# Mutations in a nanobody against DNA topoisomerase IV

The target is DNA topoisomerase IV from Aureicoccus marinus.

Target sequence: MVLLVCLSSCVEQPQRNCKDHHTGDYWVIIEQNGKKDSTLISRTEELQIEEYQQRRDTSYLRWLNDCEFVLRMANPKNKQEEKPLRFKIVSSDETSYAFEYSLVKDKGNPLKGVAIKKR

Starting nanobody, numbered sequentially along the chain: EVQLVESGGGTVQPGGSLRLSCEVSGTGIRPVYMGWDRQAPGKQRELVATILLFNVITYADSVKGRFAISRDKDKNTVYLEMNNLKPEDTAVYYCDVLFVDLDTDLVYNSWGQGTQVTVSS

Co-folded model of the target and the binder:
């Protein structure tokens, strides 16, 4: 009977130290449709404030588990902005992480980015 | 001061290969996005390939499967291996880097002067 080897030693994902990134100030870098953008964000336990091109947006933040969270804009300007985004930290070190994100209701081809903690 | 030095361009026949290099130098910087853009005569500059921290890689559809981007962490150098080159790949290729200035914690973009790639029969 060899069935249970995988269960007792089921490998969790590589150490990501995701809780180290639950709060803080970050540069977020995303490449989408041939364009790169950098955005300054400030994250607390309940909110994320983003500053991009003279626009400041606040989102409500909810962690689903240590490594995944949902952002929902507090003051959306249109129906597209009303849609919550799901973020998943997929790799991290002490000062940065890589993530994937998509609409909560549409997990098709997730977009990717990195975040670098401000010192 | 940040400097980018591109090399590896040249002229090849269709189906040929080239390897571009871009060495990023400067003190007190952390490159966080490295990549290649290109611009053909009379066309808009377009993204070719990017590599971010944790080897997050993106390619333009027109080069996927033929080009490969990589980096050497120890030398702050990014490479573009270009295989099965086609005449439509003819362009000036620019190294494109975002970095964090470690003194100010601000993100800056810098790009090189470009290197010519010509694919002609």
């Amino acid at each position: 009977m060899v069935l249970l080897v995988c269960l007792s030693s089921c490998v969790e994902q590589p150490q990501r130290n995701c809780k180290d990134h639950h709060t803080g100030d970050y540069w977020v870098i995303i490449e989408q449709n041939g364009k790169k953008d950098s955005t300054l964000i400030s994250r607390t336990e309940e909110l994320q404030i983003e500053e991009y091109q003279q626009r400041r947006d606040t989102s409500y933040l909810r962690w689903l588990n240590d490594c995944e969270f949902v952002l929902r804009m507090a003051n959306p300007k249109n129906k597209q902005e009303e849609k919550p985004l799901r973020f998943k930290i997929v790799s991290s070190d002490e000062t940065s992480y890589a993530f994937e994100y998509s609409l909560v209701k549409d997990k098709g081809n997730p977009l990717k980015g990195v975040a670098i903690k401000k010192r | 001061e940040v400097q980018l030095v591109e090399s590896g361009g040249g002229t090849v026949q269709p189906g040929g290969s080239l390897r571009l290099s871009c060495e990023v130098s400067g003190t007190g910087i952390r490159p966080v996005y490295m990549g290649w853009d290109r611009q053909a005569p009379g066309k808009q500059r377009e993204l070719v390939a990017t590599i971010l921290l944790f080897n997050v890689i993106t390619y333009a559809d027109s080069v996927k499967g033929r080009f490969a981007i990589s980096r050497d962490k120890d030398k702050n150098t990014v490479y573009l291996e270009m295989n099965n080159l086609k005449p439509e790949d003819t362009a000036v290729y620019y190294c494109d880097v975002l970095f964090v200035d470690l003194d100010t914690d601000l993100v800056y973009n810098s790009w090189g002067q470009g290197t010519q790639v010509t694919v002609s029969s």

All structures and binding outcomes described here are computed predictions, not experimental measurements.

## Trial 1: p.Leu53Ala

In the starting design, the first incumbent, p.Leu53Ala seems strongly unfavorable to predicted binding. Leu53 in CDR2 rests against target Ile116, whereas alanine only grazes target Val114. A methyl group is probably too short to cover this hydrophobic strand surface, and leucine stays.

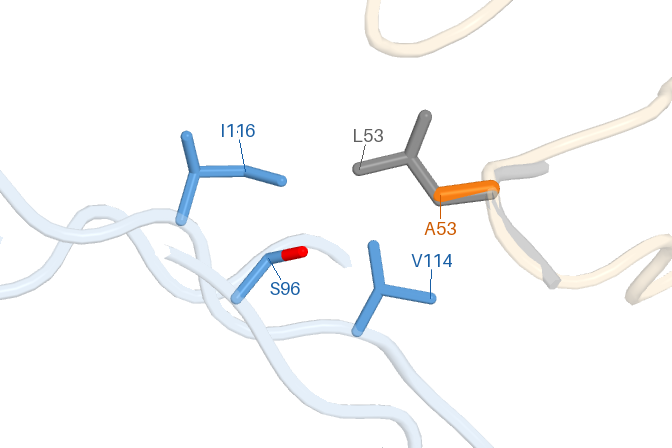
Binder mutation p.Leu53Ala, with the old side chain in gray, the new one in orange, and target Ser96, Val114 and Ile116 in blue. Dashes in these pictures mark polar contacts in a single prediction; the description keeps to bonds found in a majority of the models.

## Trial 2: p.Val100Ile

No appreciable effect on affinity is expected from p.Val100Ile. The extra carbon turns a marginal CDR3 contact with target Ile116 into proper packing, but this apparently adds little. The incumbent keeps valine.

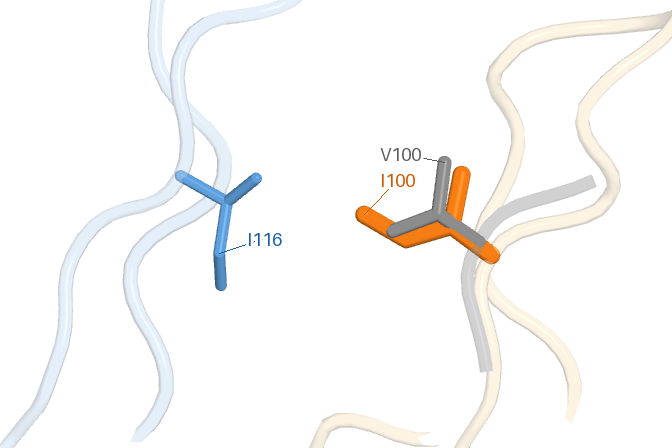
Mutation p.Val100Ile beside target Ile116.

## Trial 3: p.Leu102Tyr

According to the prediction, p.Leu102Tyr probably impairs binding severely. Leu102 in CDR3 lies against target Arg119. Tyrosine also reaches target Ile116, but binder Leu53 loses its hold there, so the ring may displace a more useful contact. The mutation is dropped.

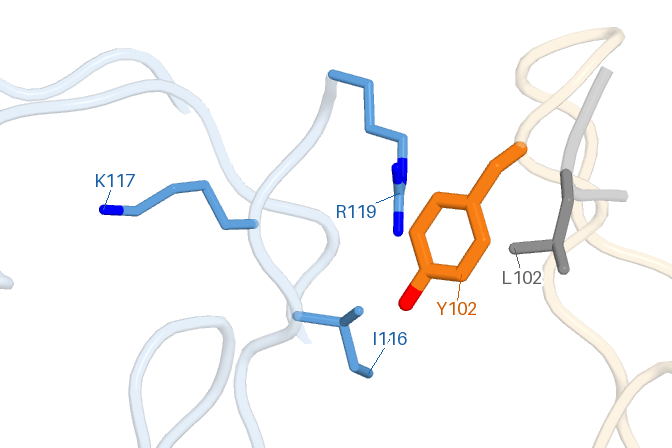
Mutation p.Leu102Tyr with target Ile116, Lys117 and Arg119.

## Trial 4: p.Asn109Arg

The p.Asn109Arg variant should, as modelled, bind much less tightly than the incumbent. Asn109 in CDR3 hydrogen-bonds to target Lys36, which arginine scarcely contacts, and binder Leu98 comes away from target Ile29 and Lys36. Repulsion between positive charges is a plausible cause. Asparagine stays.

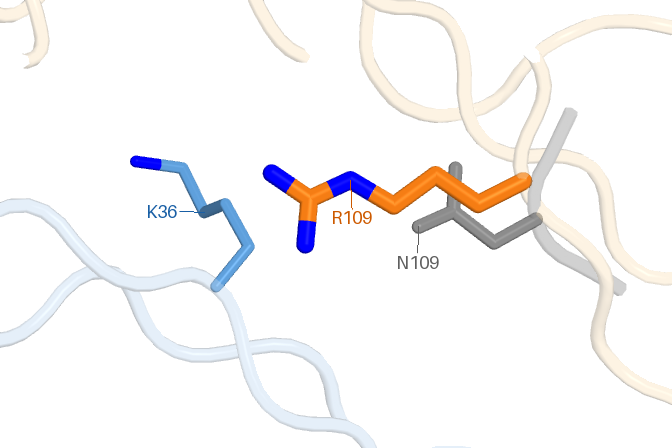
Mutation p.Asn109Arg beside target Lys36.

## Trial 5: p.Leu102Val and p.Asn109Tyr

Computation suggests poorer binding with p.Leu102Val and p.Asn109Tyr together. In CDR3, Val102 trades packing on target Arg119 for a backbone hydrogen bond, while Tyr109 leans on target Lys36 without asparagine's hydrogen bond. That lysine gains a bond to binder Tyr33 but loses binder Leu98. Either mutation could be responsible, and neither is kept.

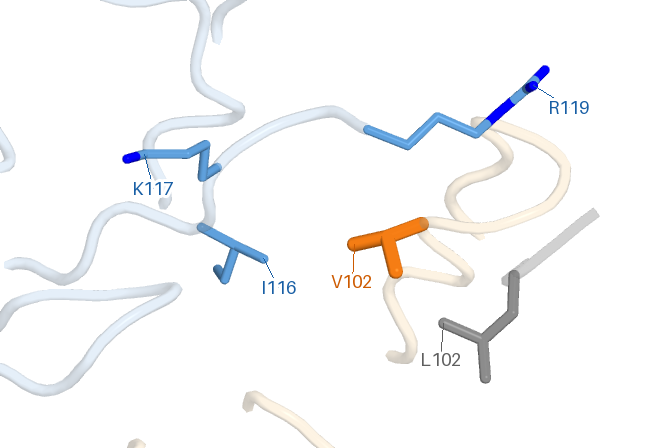
Mutation p.Leu102Val with target Ile116, Lys117 and Arg119.

## Trial 6: p.Tyr33Asp and p.Asp105Trp

Next to the incumbent, the variant with p.Tyr33Asp and p.Asp105Trp is predicted to bind far worse. It cannot be placed reliably on the target, so only the old contacts offer clues. Tyr33 in CDR1 lies against target Lys36, while Asp105 in CDR3 hydrogen-bonds to target Trp27 and Arg119 and forms a salt bridge with the latter. Losing either the packing or the charge pair could be costly, and the incumbent stands.

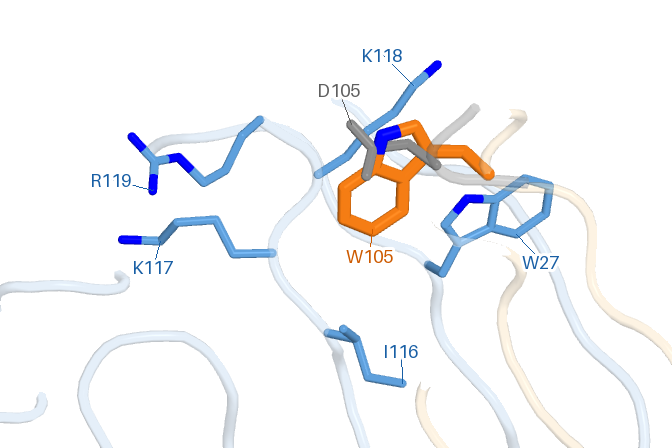
Mutation p.Asp105Trp with target Trp27, Lys118 and Arg119.

## Trial 7: p.Val56Ile

It seems that p.Val56Ile is inconsequential for predicted binding. Either side chain at this CDR2 position rests on target Lys112, suggesting that valine already supplies enough nonpolar surface. Valine is retained.

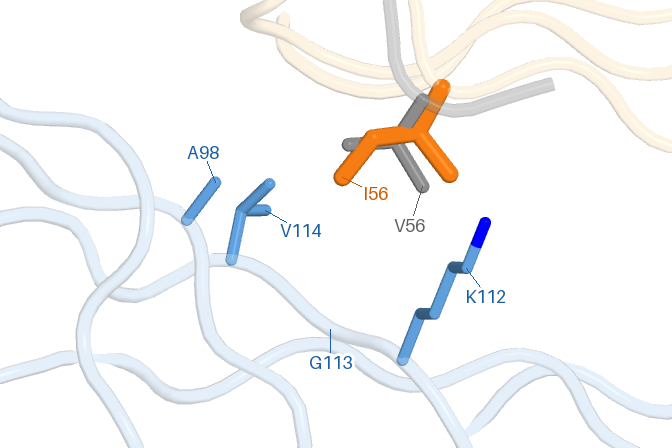
Mutation p.Val56Ile with target Ala98, Lys112 and Val114.

## Trial 8: p.Leu52Phe

The expected effect of p.Leu52Phe on affinity is strongly detrimental. In CDR2, phenylalanine keeps leucine's contact with target Val114 and adds target Glu31. However, binder Leu53 leaves target Ile116, and binder Leu98 and Asn109 lose their interactions with target Lys36. The ring may wedge the surfaces apart, and it is not adopted.

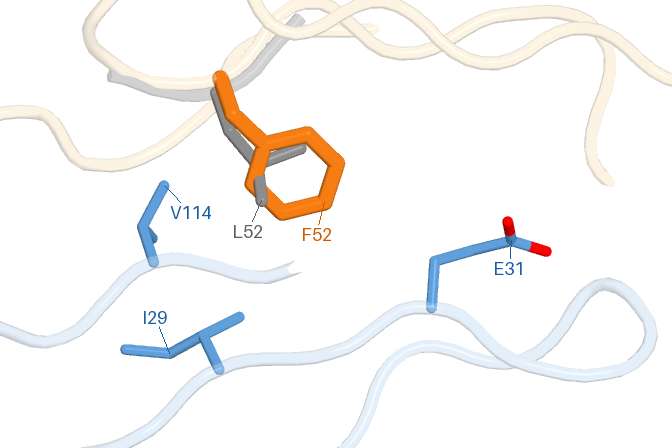
Mutation p.Leu52Phe with target Ile29, Glu31 and Val114.

## Trial 9: p.Phe54Leu

The mutation p.Phe54Leu probably makes no difference to modelled binding. Phe54 in CDR2 spans target Ser91, Ser92, Ser96, Tyr97 and Ala98. Leucine gives up the serines, but binder Val56 reaches target Val114 and binder Ile57 gains a backbone hydrogen bond to target Lys112, perhaps compensating. Phenylalanine stays.

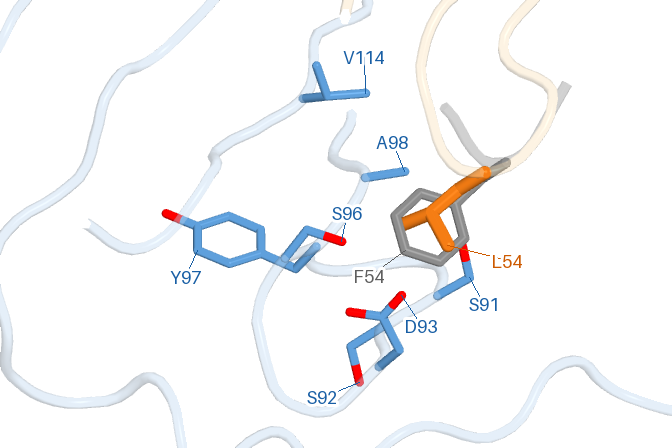
Mutation p.Phe54Leu with target Ser91, Ser92, Tyr97 and Ala98.

## Trial 10: p.Leu52Trp

By prediction, the p.Leu52Trp variant should bind much less tightly than the incumbent. Tryptophan extends beyond target Val114 to Ile29 and Glu31, while binder Leu53, Val56 and Leu98 lose target Ile116, Lys112 and Lys36, respectively. As with phenylalanine, bulk appears to gain local contacts at the expense of others. Leucine remains.

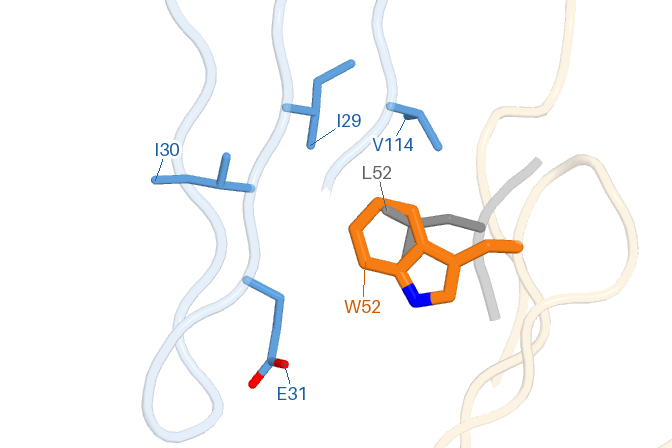
Mutation p.Leu52Trp with target Ile29, Glu31 and Val114.

## Trial 11: p.Tyr33Leu

Modelling p.Tyr33Leu suggests better binding to the target. Leucine preserves the CDR1 packing against target Lys36, which loses its hydrogen bond to binder Asn109 but gains a salt bridge with Asp37 of the binder framework. The smaller side chain may make room for this charge pair. The variant becomes the incumbent.

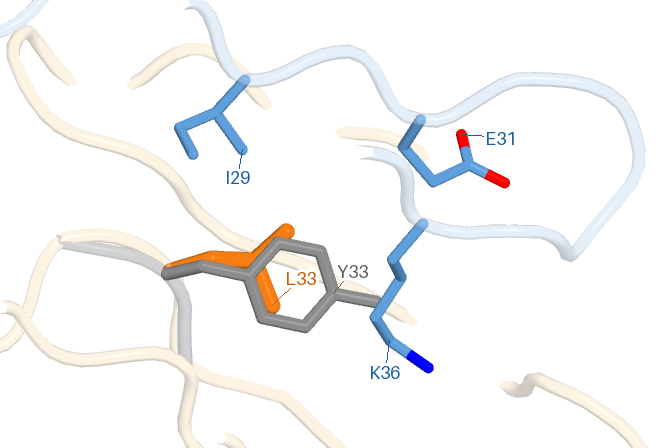
Mutation p.Tyr33Leu with target Ile29, Glu31 and Lys36.

## Trial 12: p.Phe54Tyr and p.Asp105Asn

Next to the new incumbent, the variant with p.Phe54Tyr and p.Asp105Asn is computed to bind far worse. Binder Tyr54 adds hydrogen bonds to target Asp93 and Ser96, but binder Arg30 loses its own bond to that serine. Binder Asn105 lacks aspartate's charge and its bond to the backbone of target Arg119. Either loss could matter, and both mutations are discarded.

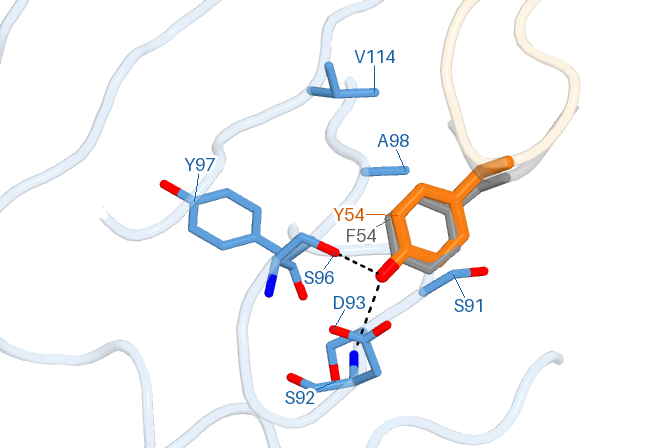
Mutation p.Phe54Tyr with target Asp93, Ser96 and Tyr97.

## Trial 13: p.Leu52Phe and p.Asp105Ser

Placed in the incumbent, p.Leu52Phe and p.Asp105Ser seem highly unfavorable to predicted binding. Binder Phe52 spreads onto target Ile29, Ile30 and Glu31, while binder Ser105 bonds to the backbone of target Lys118 and lets go of Arg119. Phenylalanine alone fares badly in trial 8, so serine's share is uncertain. Neither is kept.

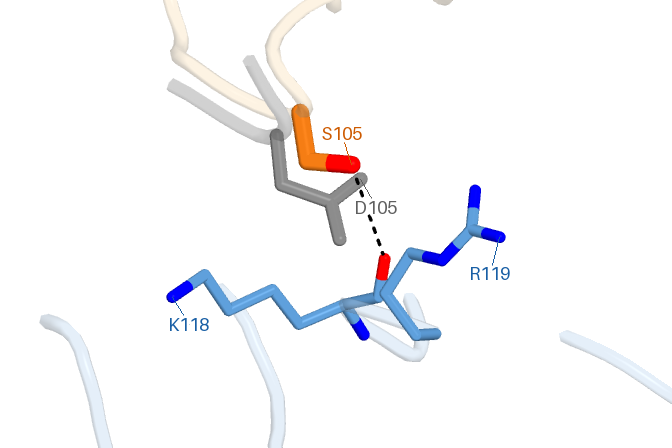
Mutation p.Asp105Ser with target Lys118 and Arg119.

## Trial 14: p.Phe54Ser

The predicted effect of p.Phe54Ser on affinity is severely detrimental. No dependable binding orientation emerges, but a small polar residue presumably cannot replace the ring's broad contact around target Tyr97 and Ala98, which leucine partly preserves. The incumbent is unchanged.

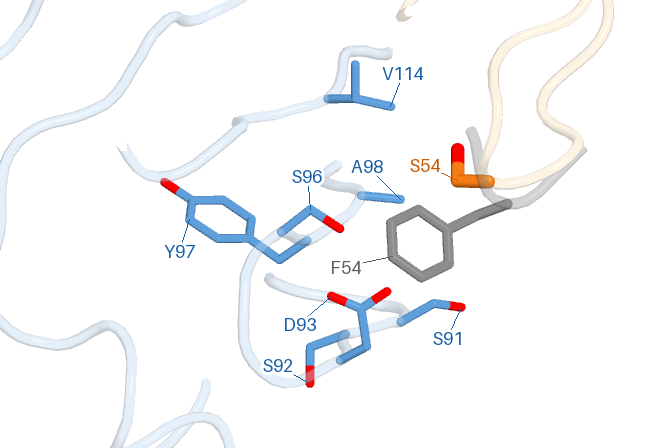
The p.Phe54Ser variant laid onto the earlier design's pose, with target Ser96, Tyr97 and Ala98.

## Trial 15: p.Leu53Phe

The mutation p.Leu53Phe probably impairs modelled binding greatly. Leucine contacts target Ile116, but the variant's placement is too uncertain to show what phenylalanine does. Since alanine also fares poorly, the site seems to need a particular size and shape. Leucine stays.

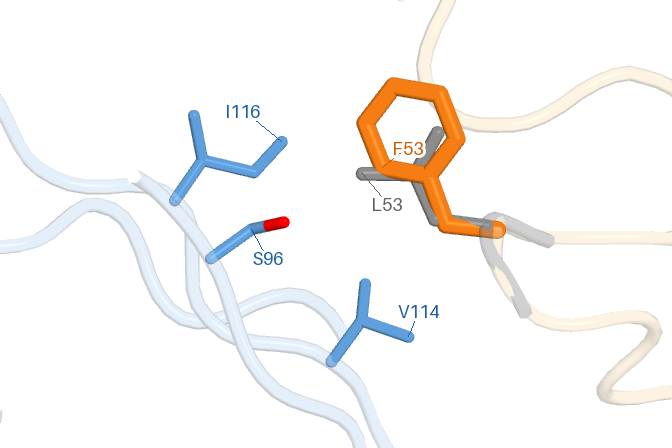
Mutation p.Leu53Phe with target Ser96, Val114 and Ile116.

## Trial 16: p.Val100Ile and p.Val107Pro

The variant with p.Val100Ile and p.Val107Pro should, as computed, bind more tightly than the incumbent. In CDR3, Val100 has no stable partner, whereas isoleucine meets target Trp27. Proline keeps Val107's contacts with target Trp27 and Ser38 and may stiffen the loop. Elsewhere, binder Leu52 gains target Gly113, and binder Thr58 loses its hydrogen bond and packing with target Glu31. Isoleucine alone is neutral in trial 2, but in a different background, so credit cannot be assigned. Both mutations are carried forward.

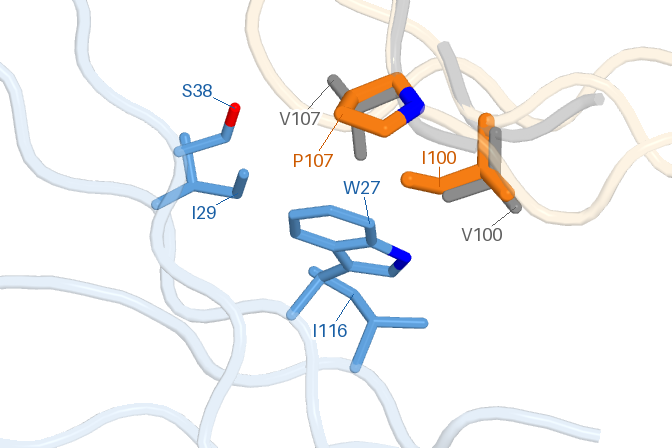
Mutations p.Val100Ile and p.Val107Pro with target Trp27, Ile29, Ser38 and Ile116.

## Trial 17: p.Thr58Val

Modelling p.Thr58Val suggests poorer binding. Both residues at this CDR2 position only brush target Glu31, although binder Leu52 loses target Gly113 in the variant. The contacts do not clearly explain the decline. Threonine is retained.

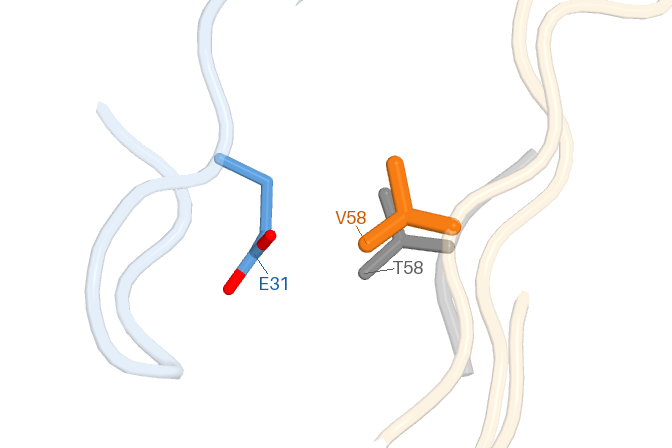
Mutation p.Thr58Val beside target Glu31.

## Trial 18: p.Asp96Ser and p.Leu98Phe

Next to the incumbent, the variant with p.Asp96Ser and p.Leu98Phe is expected to bind far worse. In CDR3, Ser96 forfeits the salt bridge with target Lys36, while Phe98 contacts target Ile29 as leucine does. The lost charge pair is a plausible cause, but the added bulk cannot be excluded. Neither is adopted.

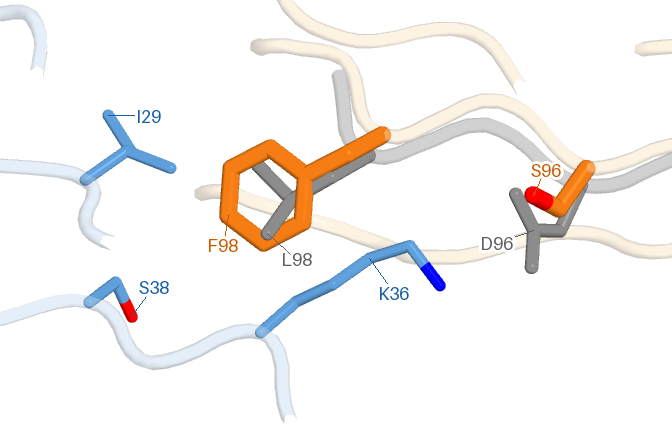
Mutations p.Asp96Ser and p.Leu98Phe with target Ile29, Lys36 and Ser38.

## Trial 19: p.Asn109His

It seems that p.Asn109His, placed in the incumbent, is favorable to predicted binding. Binder Asn109 by now has no consistent target contact, whereas histidine settles against target Lys36. Its compact, largely neutral ring may offer packing without arginine's repulsion. The mutation is kept.

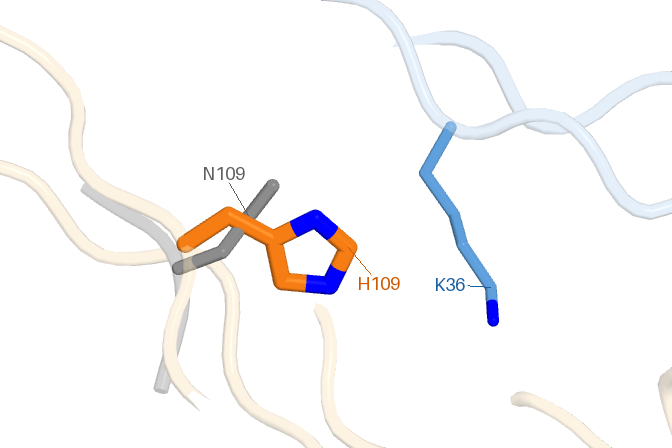
Mutation p.Asn109His beside target Lys36.

## The design with p.Tyr33Leu, p.Val100Ile, p.Val107Pro and p.Asn109His

The best design overall combines these four mutations. It has a confidently modelled interface and is predicted to bind far better than the starting nanobody.

Final sequence: EVQLVESGGGTVQPGGSLRLSCEVSGTGIRPVLMGWDRQAPGKQRELVATILLFNVITYADSVKGRFAISRDKDKNTVYLEMNNLKPEDTAVYYCDVLFIDLDTDLPYHSWGQGTQVTVSS

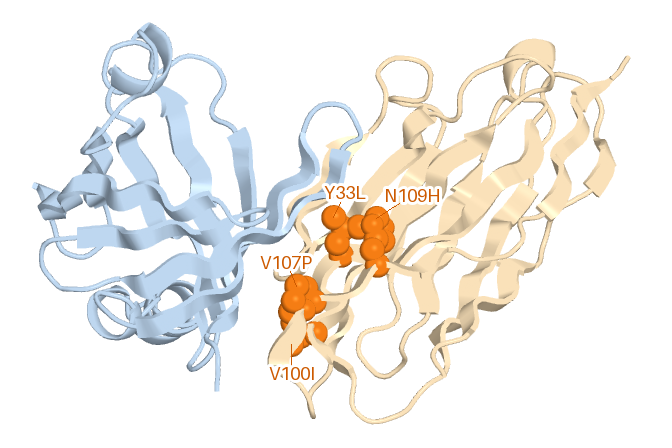
The final complex, with the target in pale blue, the binder in pale orange and side chains that differ from the start as orange spheres.

The predictions favor a binder that covers the target's hydrophobic strands with moderately sized side chains: Leu52 on target Val114, Leu53 on target Ile116, and Ile100 with Pro107 on target Trp27. Binder position 54 needs a substantial nonpolar residue, phenylalanine or leucine, over target Tyr97 and Ala98.

They also favor acidic partners for the target's basic residues. Binder Asp37 and Asp96 pair with target Lys36, flanked by binder Leu33 and His109, while binder Asp105 engages target Lys118 and Arg119. The case for Asp96 and Asp105 is less direct, since each is replaced only alongside another mutation.

The binder changes that the predictions disfavor are aromatic rings at 52 or 53, tyrosine at 102, very small residues at 53 or 54, valine at 58 and arginine at 109. On this surface, a new contact seems worthwhile mainly when it leaves the central hydrophobic packing intact.